Side-chain replacements in a minibinder against JLP2

The target is protein JLP2 from Saccharomycetales.

Target sequence: MVYFYESKPTEYSTPYQIVMGKDKFENDLLIKWSYRELNYVWFHADKYSSGHVYLKLRPNEKTIDDIPQEVICDCLQLCKSESIQGNKMPQCTILITPWHNLRKNRYMNPGEVSFKSLRQCRKMECGARDNKILNRLAKTRVELFNNVEATLNEAKKTKNGDFFVNYIESNRSNLIEEEKLRKVAKKNQKKKNKQSKDEVTDDMQLEV

Starting binder sequence: SEELELDELREERIKAMRKYARENLGWSDEKLDKLEAYFRGEIDDDDEEAVELVDKTLASGYLSRDEIGDLFFRVYV

Structure prediction before any mutation:
């Protein structure tokens, strides 16, 4: 599943789009189907497993130095919060590089990523968890659950840098309804399993 | 800076692999140039000739798959 968030530097600003992959297989798909016209910057905890966070830059923005500090803080907080080890730390180093600088090939294991150039990588520090930021971001969250690879493939064929901004704008209500239906179906299946014959399900967390 | 030191270490490892392939596999400068370009990320990751060169290096037994992987990247999960 791929998550989409919004960050506004001011109440009246056009929101920035943030994309997050939560598991190693979705993160591999995001890298596989990337293209230069997307113009996103990747965030990941240094030396810890974490979610992969991607921030859409505007056409006149080349690096994170061009972006409002409030938006950068939102990305840092989201990235740190999705690291089991990093989230516990009072401070976490976050690695930052353009999406197109990410490298993935057949010699890498699932969830592993490298860089074309280390000189394009930067580091920033994220302070302690800020639940005001994270709660605000959670209210903007939309989930793309179905047909993720097909949607990424379609985006790459268009070479449109605004594909995912437009996609979420057009599909927000449908995606929200789909998530509600999945949650209801999951609750009903859980009740059915307990009524027939249940077994404690192993809790498995996949982080990459 | 730390980034410059890591770049220098990567370049040392690429040069060592170039020397090995020349001396033990007998590769031409053209093949060695392509292998180095591949490790540096300067050509397509799916380039068939480059993949063949890396696979032949693996088959030689000089470096393990993990050691070859180290020549490509710093790993983040």
């Amino acid at each position: 599943m791929v998550y989409f968030y919004e960050s506004k530097p001011t109440e009246y600003s056009t929101p920035y789009q943030i994309v997050m992959g939560k598991d190693k297989f979705e993160n591999d798909l995001l890298i596989k189907w990337s293209y230069r016209e997307l113009n996103y910057v990747w965030f990941h905890a240094d030396k810890y497993s974490s979610g992969h966070v991607y921030l859409k830059l505007r056409p006149n923005e080349k690096t994170i130095d061009d972006i409002p500090q409030e938006v950068i803080c939102d990305c840092l907080q989201l990235c740190k919060s999705e690291s089991i080890q990093g989230n516990k730390m009072p401070q976490c180093t976050i690695l930052i590089t353009p999406w197109h600088n990410l490298r993935k090939n057949r010699y890498m294991n699932p969830g592993e990523v490298s860089f074309k150039s280390l000189r394009q990588c930067r580091k920033m520090e994220c302070g302690a968890r800020d639940n005001k930021i994270l709660n605000r971001l959670a209210k903007t969250r939309v989930e793309l659950f179905n047909n993720v690879e097909a949607t990424l493939n379609e985006a790459k064929k268009t070479k449109n840098g605004d594909f995912f901004v437009n996609y979420i704008e057009s599909n927000r209500s449908n995606l929200i309804e789909e998530e509600k239906l999945r949650k209801v179906a999951k609750k009903n299946q859980k009740k059915k399993n307990k009524q027939s014959k249940d077994e404690v399900t192993d809790d498995m967390q996949l982080e990459v | 800076s730390e980034e410059l030191e890591l770049d220098e270490l990567r370049e040392e490892r690429i040069k060592a692999m170039r020397k090995y392939a020349r001396e033990n596999l007998g590769w031409s400068d053209e093949k060695l140039d392509k292998l180095e370009a591949y490790f540096r990320g300067e050509i397509d990751d799916d380039d068939e000739e480059a993949v063949e060169l890396v696979d032949k290096t693996l088959a030689s037994g000089y470096l393990s798959r993990d050691e070859i992987g180290d020549l490509f990247f710093r790993v983040y999960v």

All structures and outcomes here are computed rather than measured, so every statement about binding is a prediction from a modeled interface.

The first mutant changes V to I at position 75, a binder loop residue that only grazes the target's E112 and V113. The predicted result is a tie, and the starting design remains the incumbent. I75 lies against target V113 and F115 and forms a backbone hydrogen bond with V113, but these contacts bring no evident advantage here.

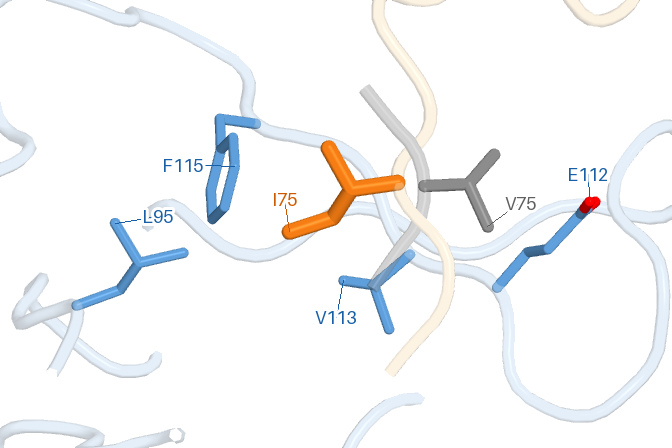
V to I at position 75 beside target E112, V113 and F115, with the old side chain gray, the new one orange and target residues blue. Here and below, any dashes link polar atoms that lie close in one sampled model; the text counts only contacts that most of the models share.

Next comes F to Y at position 39, in the binder's second helix, where the backbone hydrogen-bonds to target R103. The replacement is expected to hurt and is dropped. Y39 keeps that bond and its hydroxyl finds no target partner, so the contacts leave the loss unexplained.

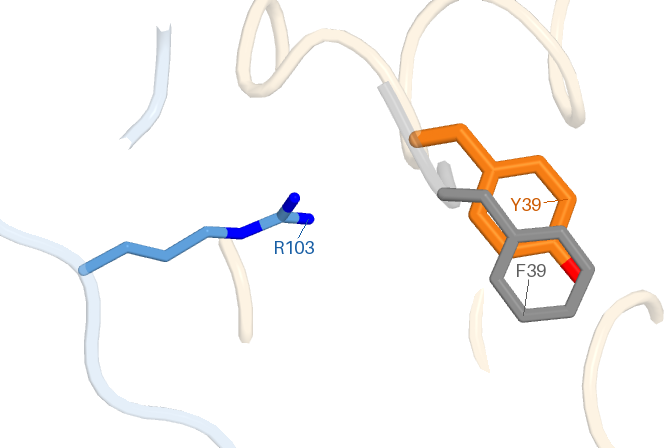
F to Y at position 39, with target R103.

In the fourth helix, F to Y at position 72 alters a ring that rests against target R103, Y107 and M108, while the residue also has a backbone hydrogen bond to S114. This mutant underperforms in silico and is set aside. Its placement on the target is too uncertain to read contacts from, though the site may have no room for a polar hydroxyl.

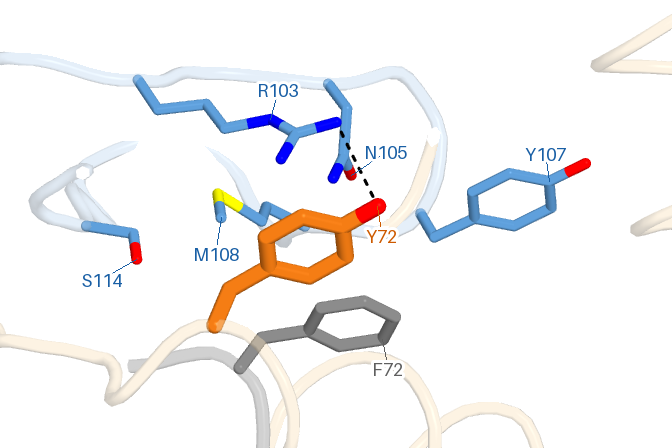
F to Y at position 72, near target R103, Y107 and M108.

F to V at position 72 trades the same ring, with its contacts to target R103, Y107 and M108, for a small branched group. The outcome is a predicted loss, so F72 stays. Valine makes no consistent contact with the target. Taken with tyrosine, this suggests that the site needs both the reach of phenylalanine and its nonpolar tip.

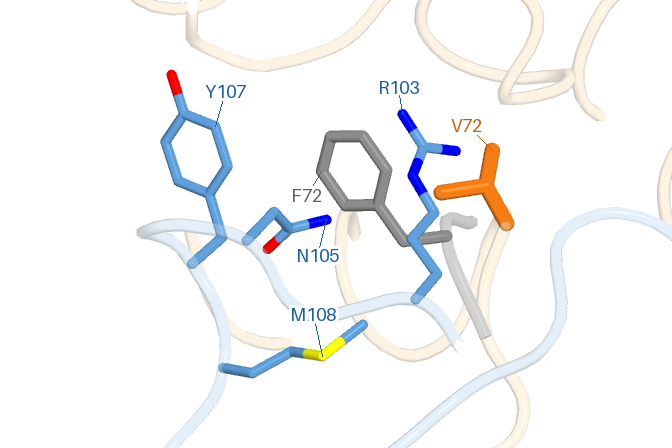
F to V at position 72, near target R103, Y107 and M108.

Two replacements now come together, Y to F at position 38 and V to L at position 51. Binder Y38 touches target Y107 and has a backbone hydrogen bond to R103, while V51, in the third helix, touches target R106 and has a backbone bond to Y107. The pair gives a large predicted gain and becomes the incumbent.

F38 keeps the R103 bond but leaves Y107, and L51 spreads across target N105, R106 and Y107. Farther off, binder D7 gains hydrogen bonds to target S117 and the backbone of L118 and R119. Leucine's longer reach may seat the whole binder better, but neither replacement can be credited alone.

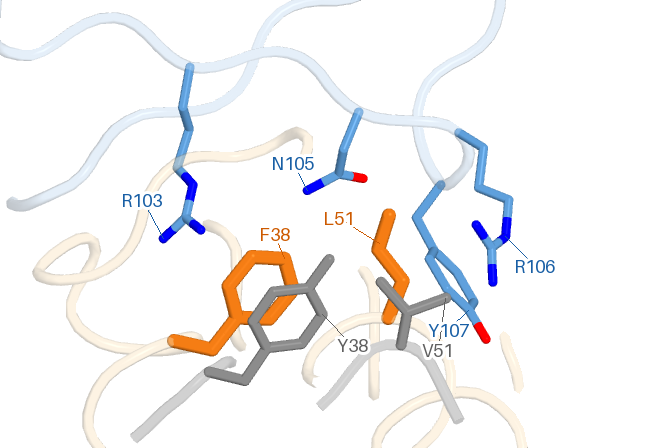
Y to F at position 38 and V to L at position 51, with target R103, N105, R106 and Y107.

Another mutant combines I to V at position 43 with R to L at position 65. Binder I43, in a loop, brushes target R103, and R65, in the fourth helix, lies against target Y107. It underperforms badly in silico and is discarded. V43 has no stable contact, L65 hardly reaches Y107, and binder D7 loses its new hydrogen bonds. Arginine's length and charge may suit the tyrosine ring, although either replacement could be responsible.

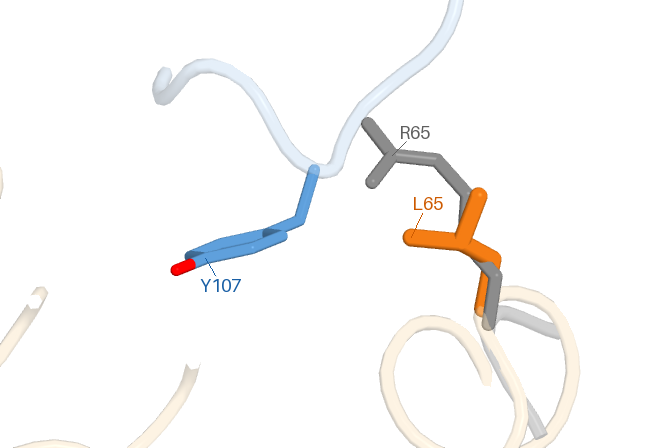
R to L at position 65 beside target Y107, with the old binder overlaid on the new pose.

Consider D to Q at position 7 with D to R at position 45. In the first helix, binder D7 hydrogen-bonds along target S117 to R119 and forms a salt bridge with R119. Binder D45, in a loop, forms a salt bridge with target R103 and hydrogen bonds to K104 and N105. The predicted loss is large, and both aspartates stay.

The binder shifts, Q7 has no lasting contact, and the first helix lets go of target L118. R45 touches target R103, N105 and S114, while binder D44 and D46 take over the pairing with R103. Removing negative charge opposite these arginines is a likely cause, though the two effects cannot be separated.

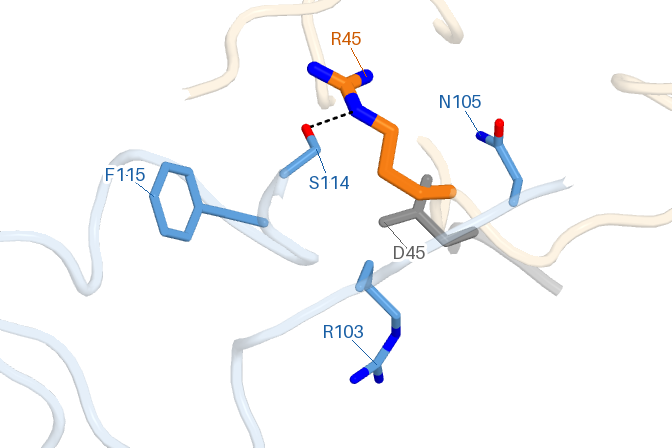
D to R at position 45 near target R103, N105 and S114, with the old binder overlaid on the new pose.

L to Y at position 4 is paired with V to I at position 54. Binder L4, in the first helix, just reaches target R119, and V54, in the third, sits against target Y107. Together they are expected to hurt considerably, and the incumbent stands. Y4 leans on R119 and I54 still meets Y107, but binder D7 loses its hold on target S117 and L118. Added bulk at either position could be disturbing the fit.

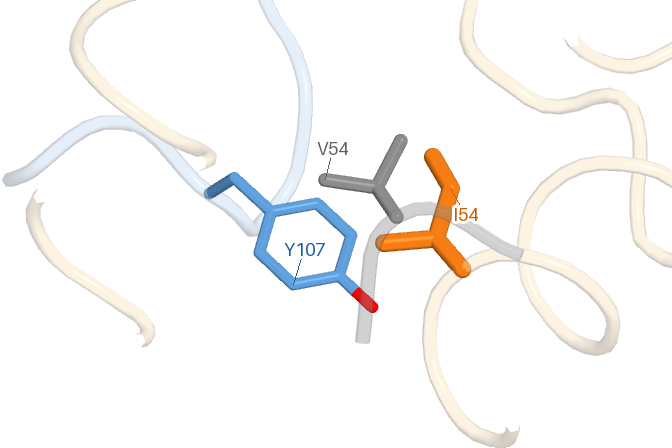
V to I at position 54, with target Y107.

V to I at position 75 returns, now in the binder carrying F38 and L51, where V75 already touches target F115 and bonds backbone to backbone with V113. This time it outperforms in silico and becomes the incumbent. I75 keeps both contacts and adds packing against V113, while binder R74 gains a salt bridge with target E112. The extra carbon probably fills a nonpolar gap, a benefit that seems to depend on how the rest of the binder sits, given the earlier tie.

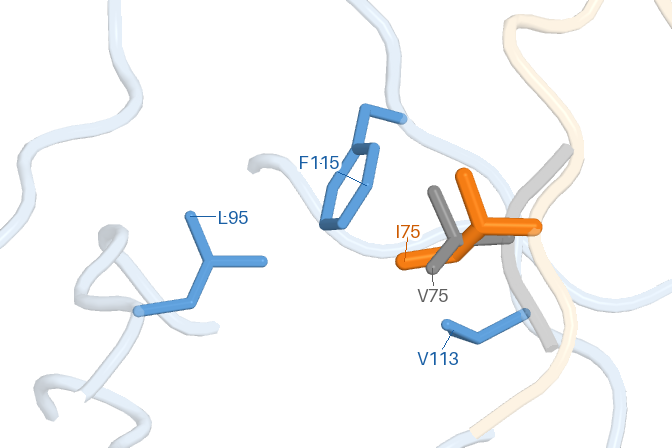
V to I at position 75, with target L95, V113 and F115.

Nearby, F to L at position 73 changes a binder loop residue whose ring spans target F115, K116, S117 and L118. A predicted loss follows, and F73 is retained. Leucine reaches only L118, and binder D7 no longer nestles against S117 and L118. A broad ring apparently covers this stretch better than a smaller aliphatic group can.

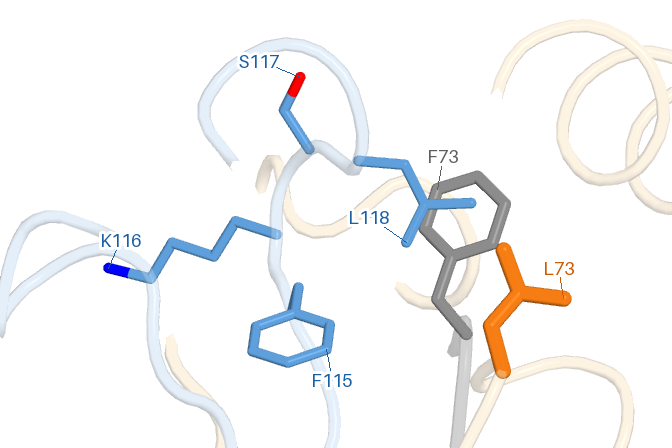
F to L at position 73, with target F115, K116, S117 and L118.

V to I at position 54 is now made alone, at the valine that touches target Y107. It is expected to hurt greatly and is not kept. The model gives no reliable binding position, so contacts cannot explain the result. The space beside Y107 may be too tight for another carbon, which could also account for the loss seen alongside Y4.

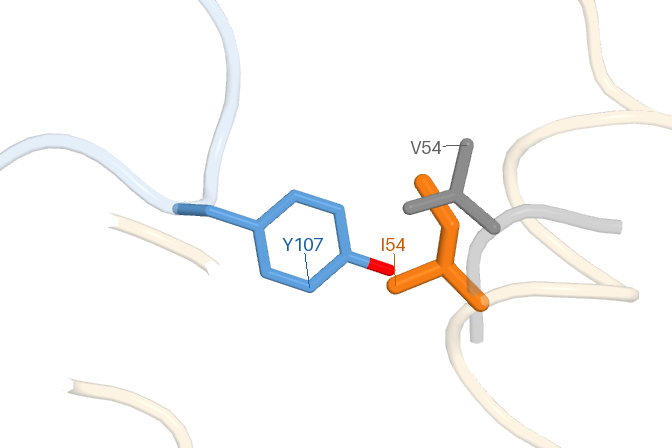
V to I at position 54 as a single replacement, with target Y107.

F to M at position 38 replaces a ring at a residue whose link to the target is a backbone hydrogen bond with R103. The mutant falls far below the incumbent in silico and is dropped. M38 preserves that bond, yet binder D7 loses hydrogen bonds to target S117 and L118. The local contacts offer no explanation; perhaps a rigid ring, whether Y or F, supports the binder's fold better than flexible methionine.

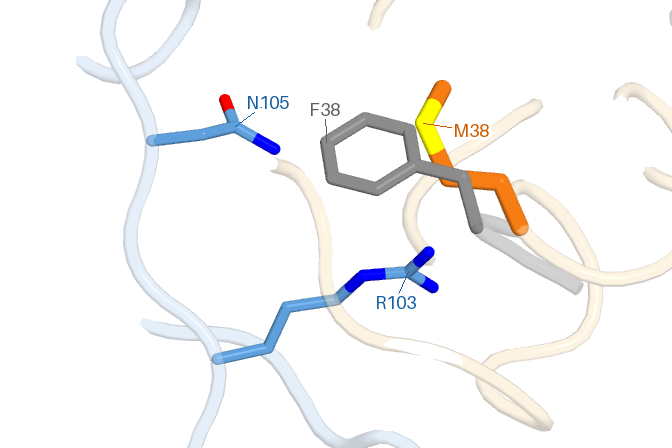
F to M at position 38, with target R103 and N105.

The next replacement is R to W at position 74. This binder loop arginine touches target M108, hydrogen-bonds to the backbone of Y107 and forms a salt bridge with E112. The result is a large predicted loss, so R74 stays. Tryptophan still contacts M108 and E112, but both polar interactions vanish and binder D7 loses bonds too. Bulk probably cannot substitute for a positive group facing the glutamate.

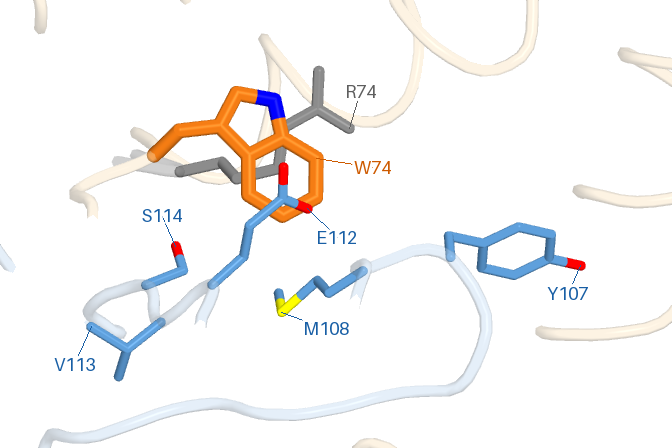
R to W at position 74, with target Y107, M108 and E112.

L to I at position 51 moves the branch point of the side chain lying across target N105, R106 and Y107. This is expected to hurt substantially, and leucine is kept. I51 touches R106 and has a backbone bond to Y107, just as the original valine did. Binder D45 also loses target K104, and binder E48 loses its salt bridge to R106. Valine and isoleucine both branch close to the backbone, so shape appears to matter here more than hydrophobicity alone.

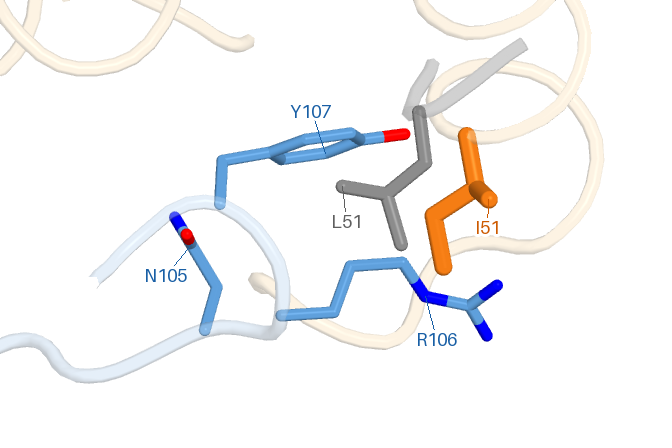
L to I at position 51, with target N105, R106 and Y107.

At the binder's C terminus, V to R at position 77 changes a residue that sits against target H44 and V113 and shares a backbone hydrogen bond with G111. It underperforms by a wide margin in silico and is rejected. R77 gives up those contacts for a salt bridge with target E112, and binder Y76 finds new partners, including target L95 and V113. A compact nonpolar side chain likely holds the tail in place better than a long charged one.

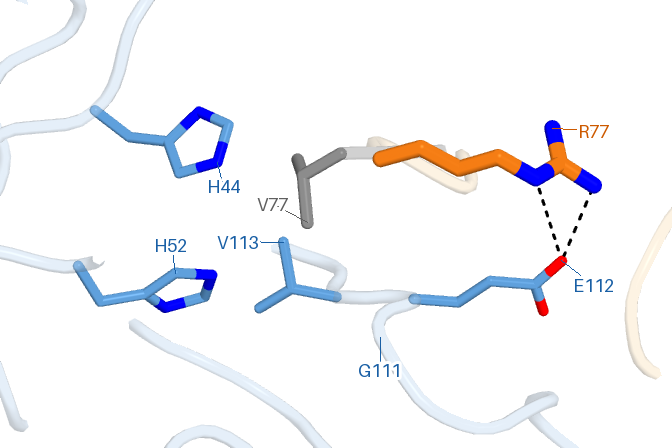
V to R at position 77, with target H44, G111, E112 and V113.

L to D at position 4 comes with V to I at position 54, changing the binder's light contact with target R119 and its contact with Y107. The predicted loss is large, and neither is carried forward. D4 forms a salt bridge with R119 and I54 stays against Y107, but binder D7 again loses bonds to S117 and L118. Because I54 alone also brings a large predicted loss, this says little about aspartate at position 4.

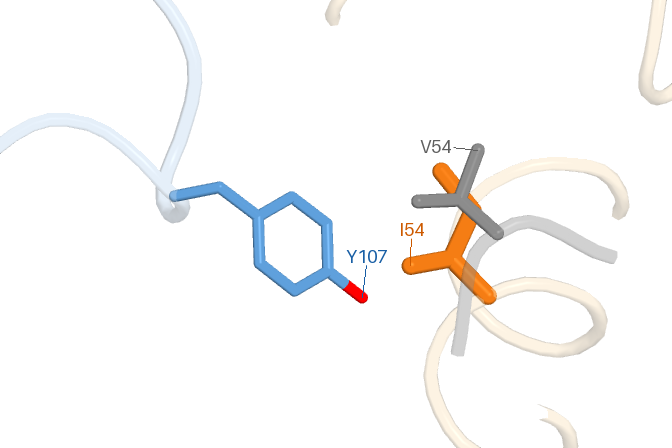
V to I at position 54 in the mutant carrying D4, with target Y107.

L to K at position 51 is joined by Y to N at position 76. Binder L51 covers target N105 to Y107, and Y76, in the tail, rests on target G111. The pair is expected to hurt severely, leaving the incumbent unchanged. K51 contacts only R106, N76 skims G111 and E112, and binder D7 loses bonds once more. Lysine beside an arginine may be unfavorable, but losing the ring at 76 could also contribute.

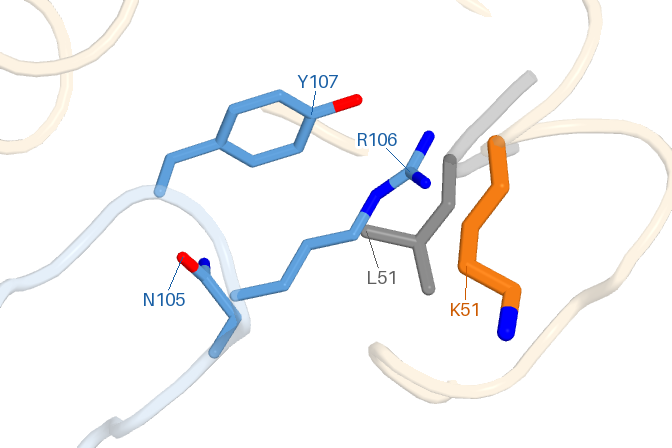
L to K at position 51, with target N105, R106 and Y107.

The best design overall carries Y to F at position 38, V to L at position 51 and V to I at position 75. It far outperforms the starting binder in silico, and its interface is modeled with confidence.

Final binder sequence: SEELELDELREERIKAMRKYARENLGWSDEKLDKLEAFFRGEIDDDDEEALELVDKTLASGYLSRDEIGDLFFRIYV

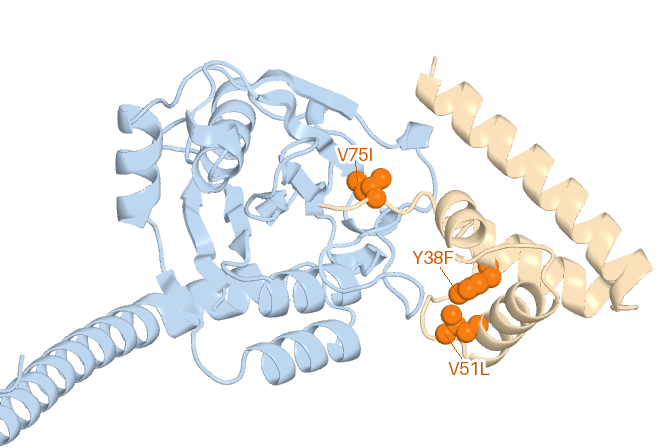
The final complex, with the target pale blue, the binder pale orange and the side chains that differ from the start as orange spheres.

The predictions favor a binder that follows the target's loop from R103 to S117 and reaches L118 and R119. Charges should complement it, with binder D45 facing target R103, E48 and D55 facing R106, R74 facing E112, and D7 facing R119. The hydrogen bonds of D7 often disappear in mutants with predicted losses, even when the replacement is distant.

Around target Y107, the models prefer leucine at binder position 51, valine at 54 and phenylalanine at 72, with R65 alongside. They also favor phenylalanine at 38, 39 and 73, and nonpolar I75 and V77 against target V113. They argue against isoleucine at 51 or 54, an added hydroxyl at 39 or 72, giving up the rings at 38, 72 or 73, removing the charge at 74, and trading the packing at 77 for a salt bridge.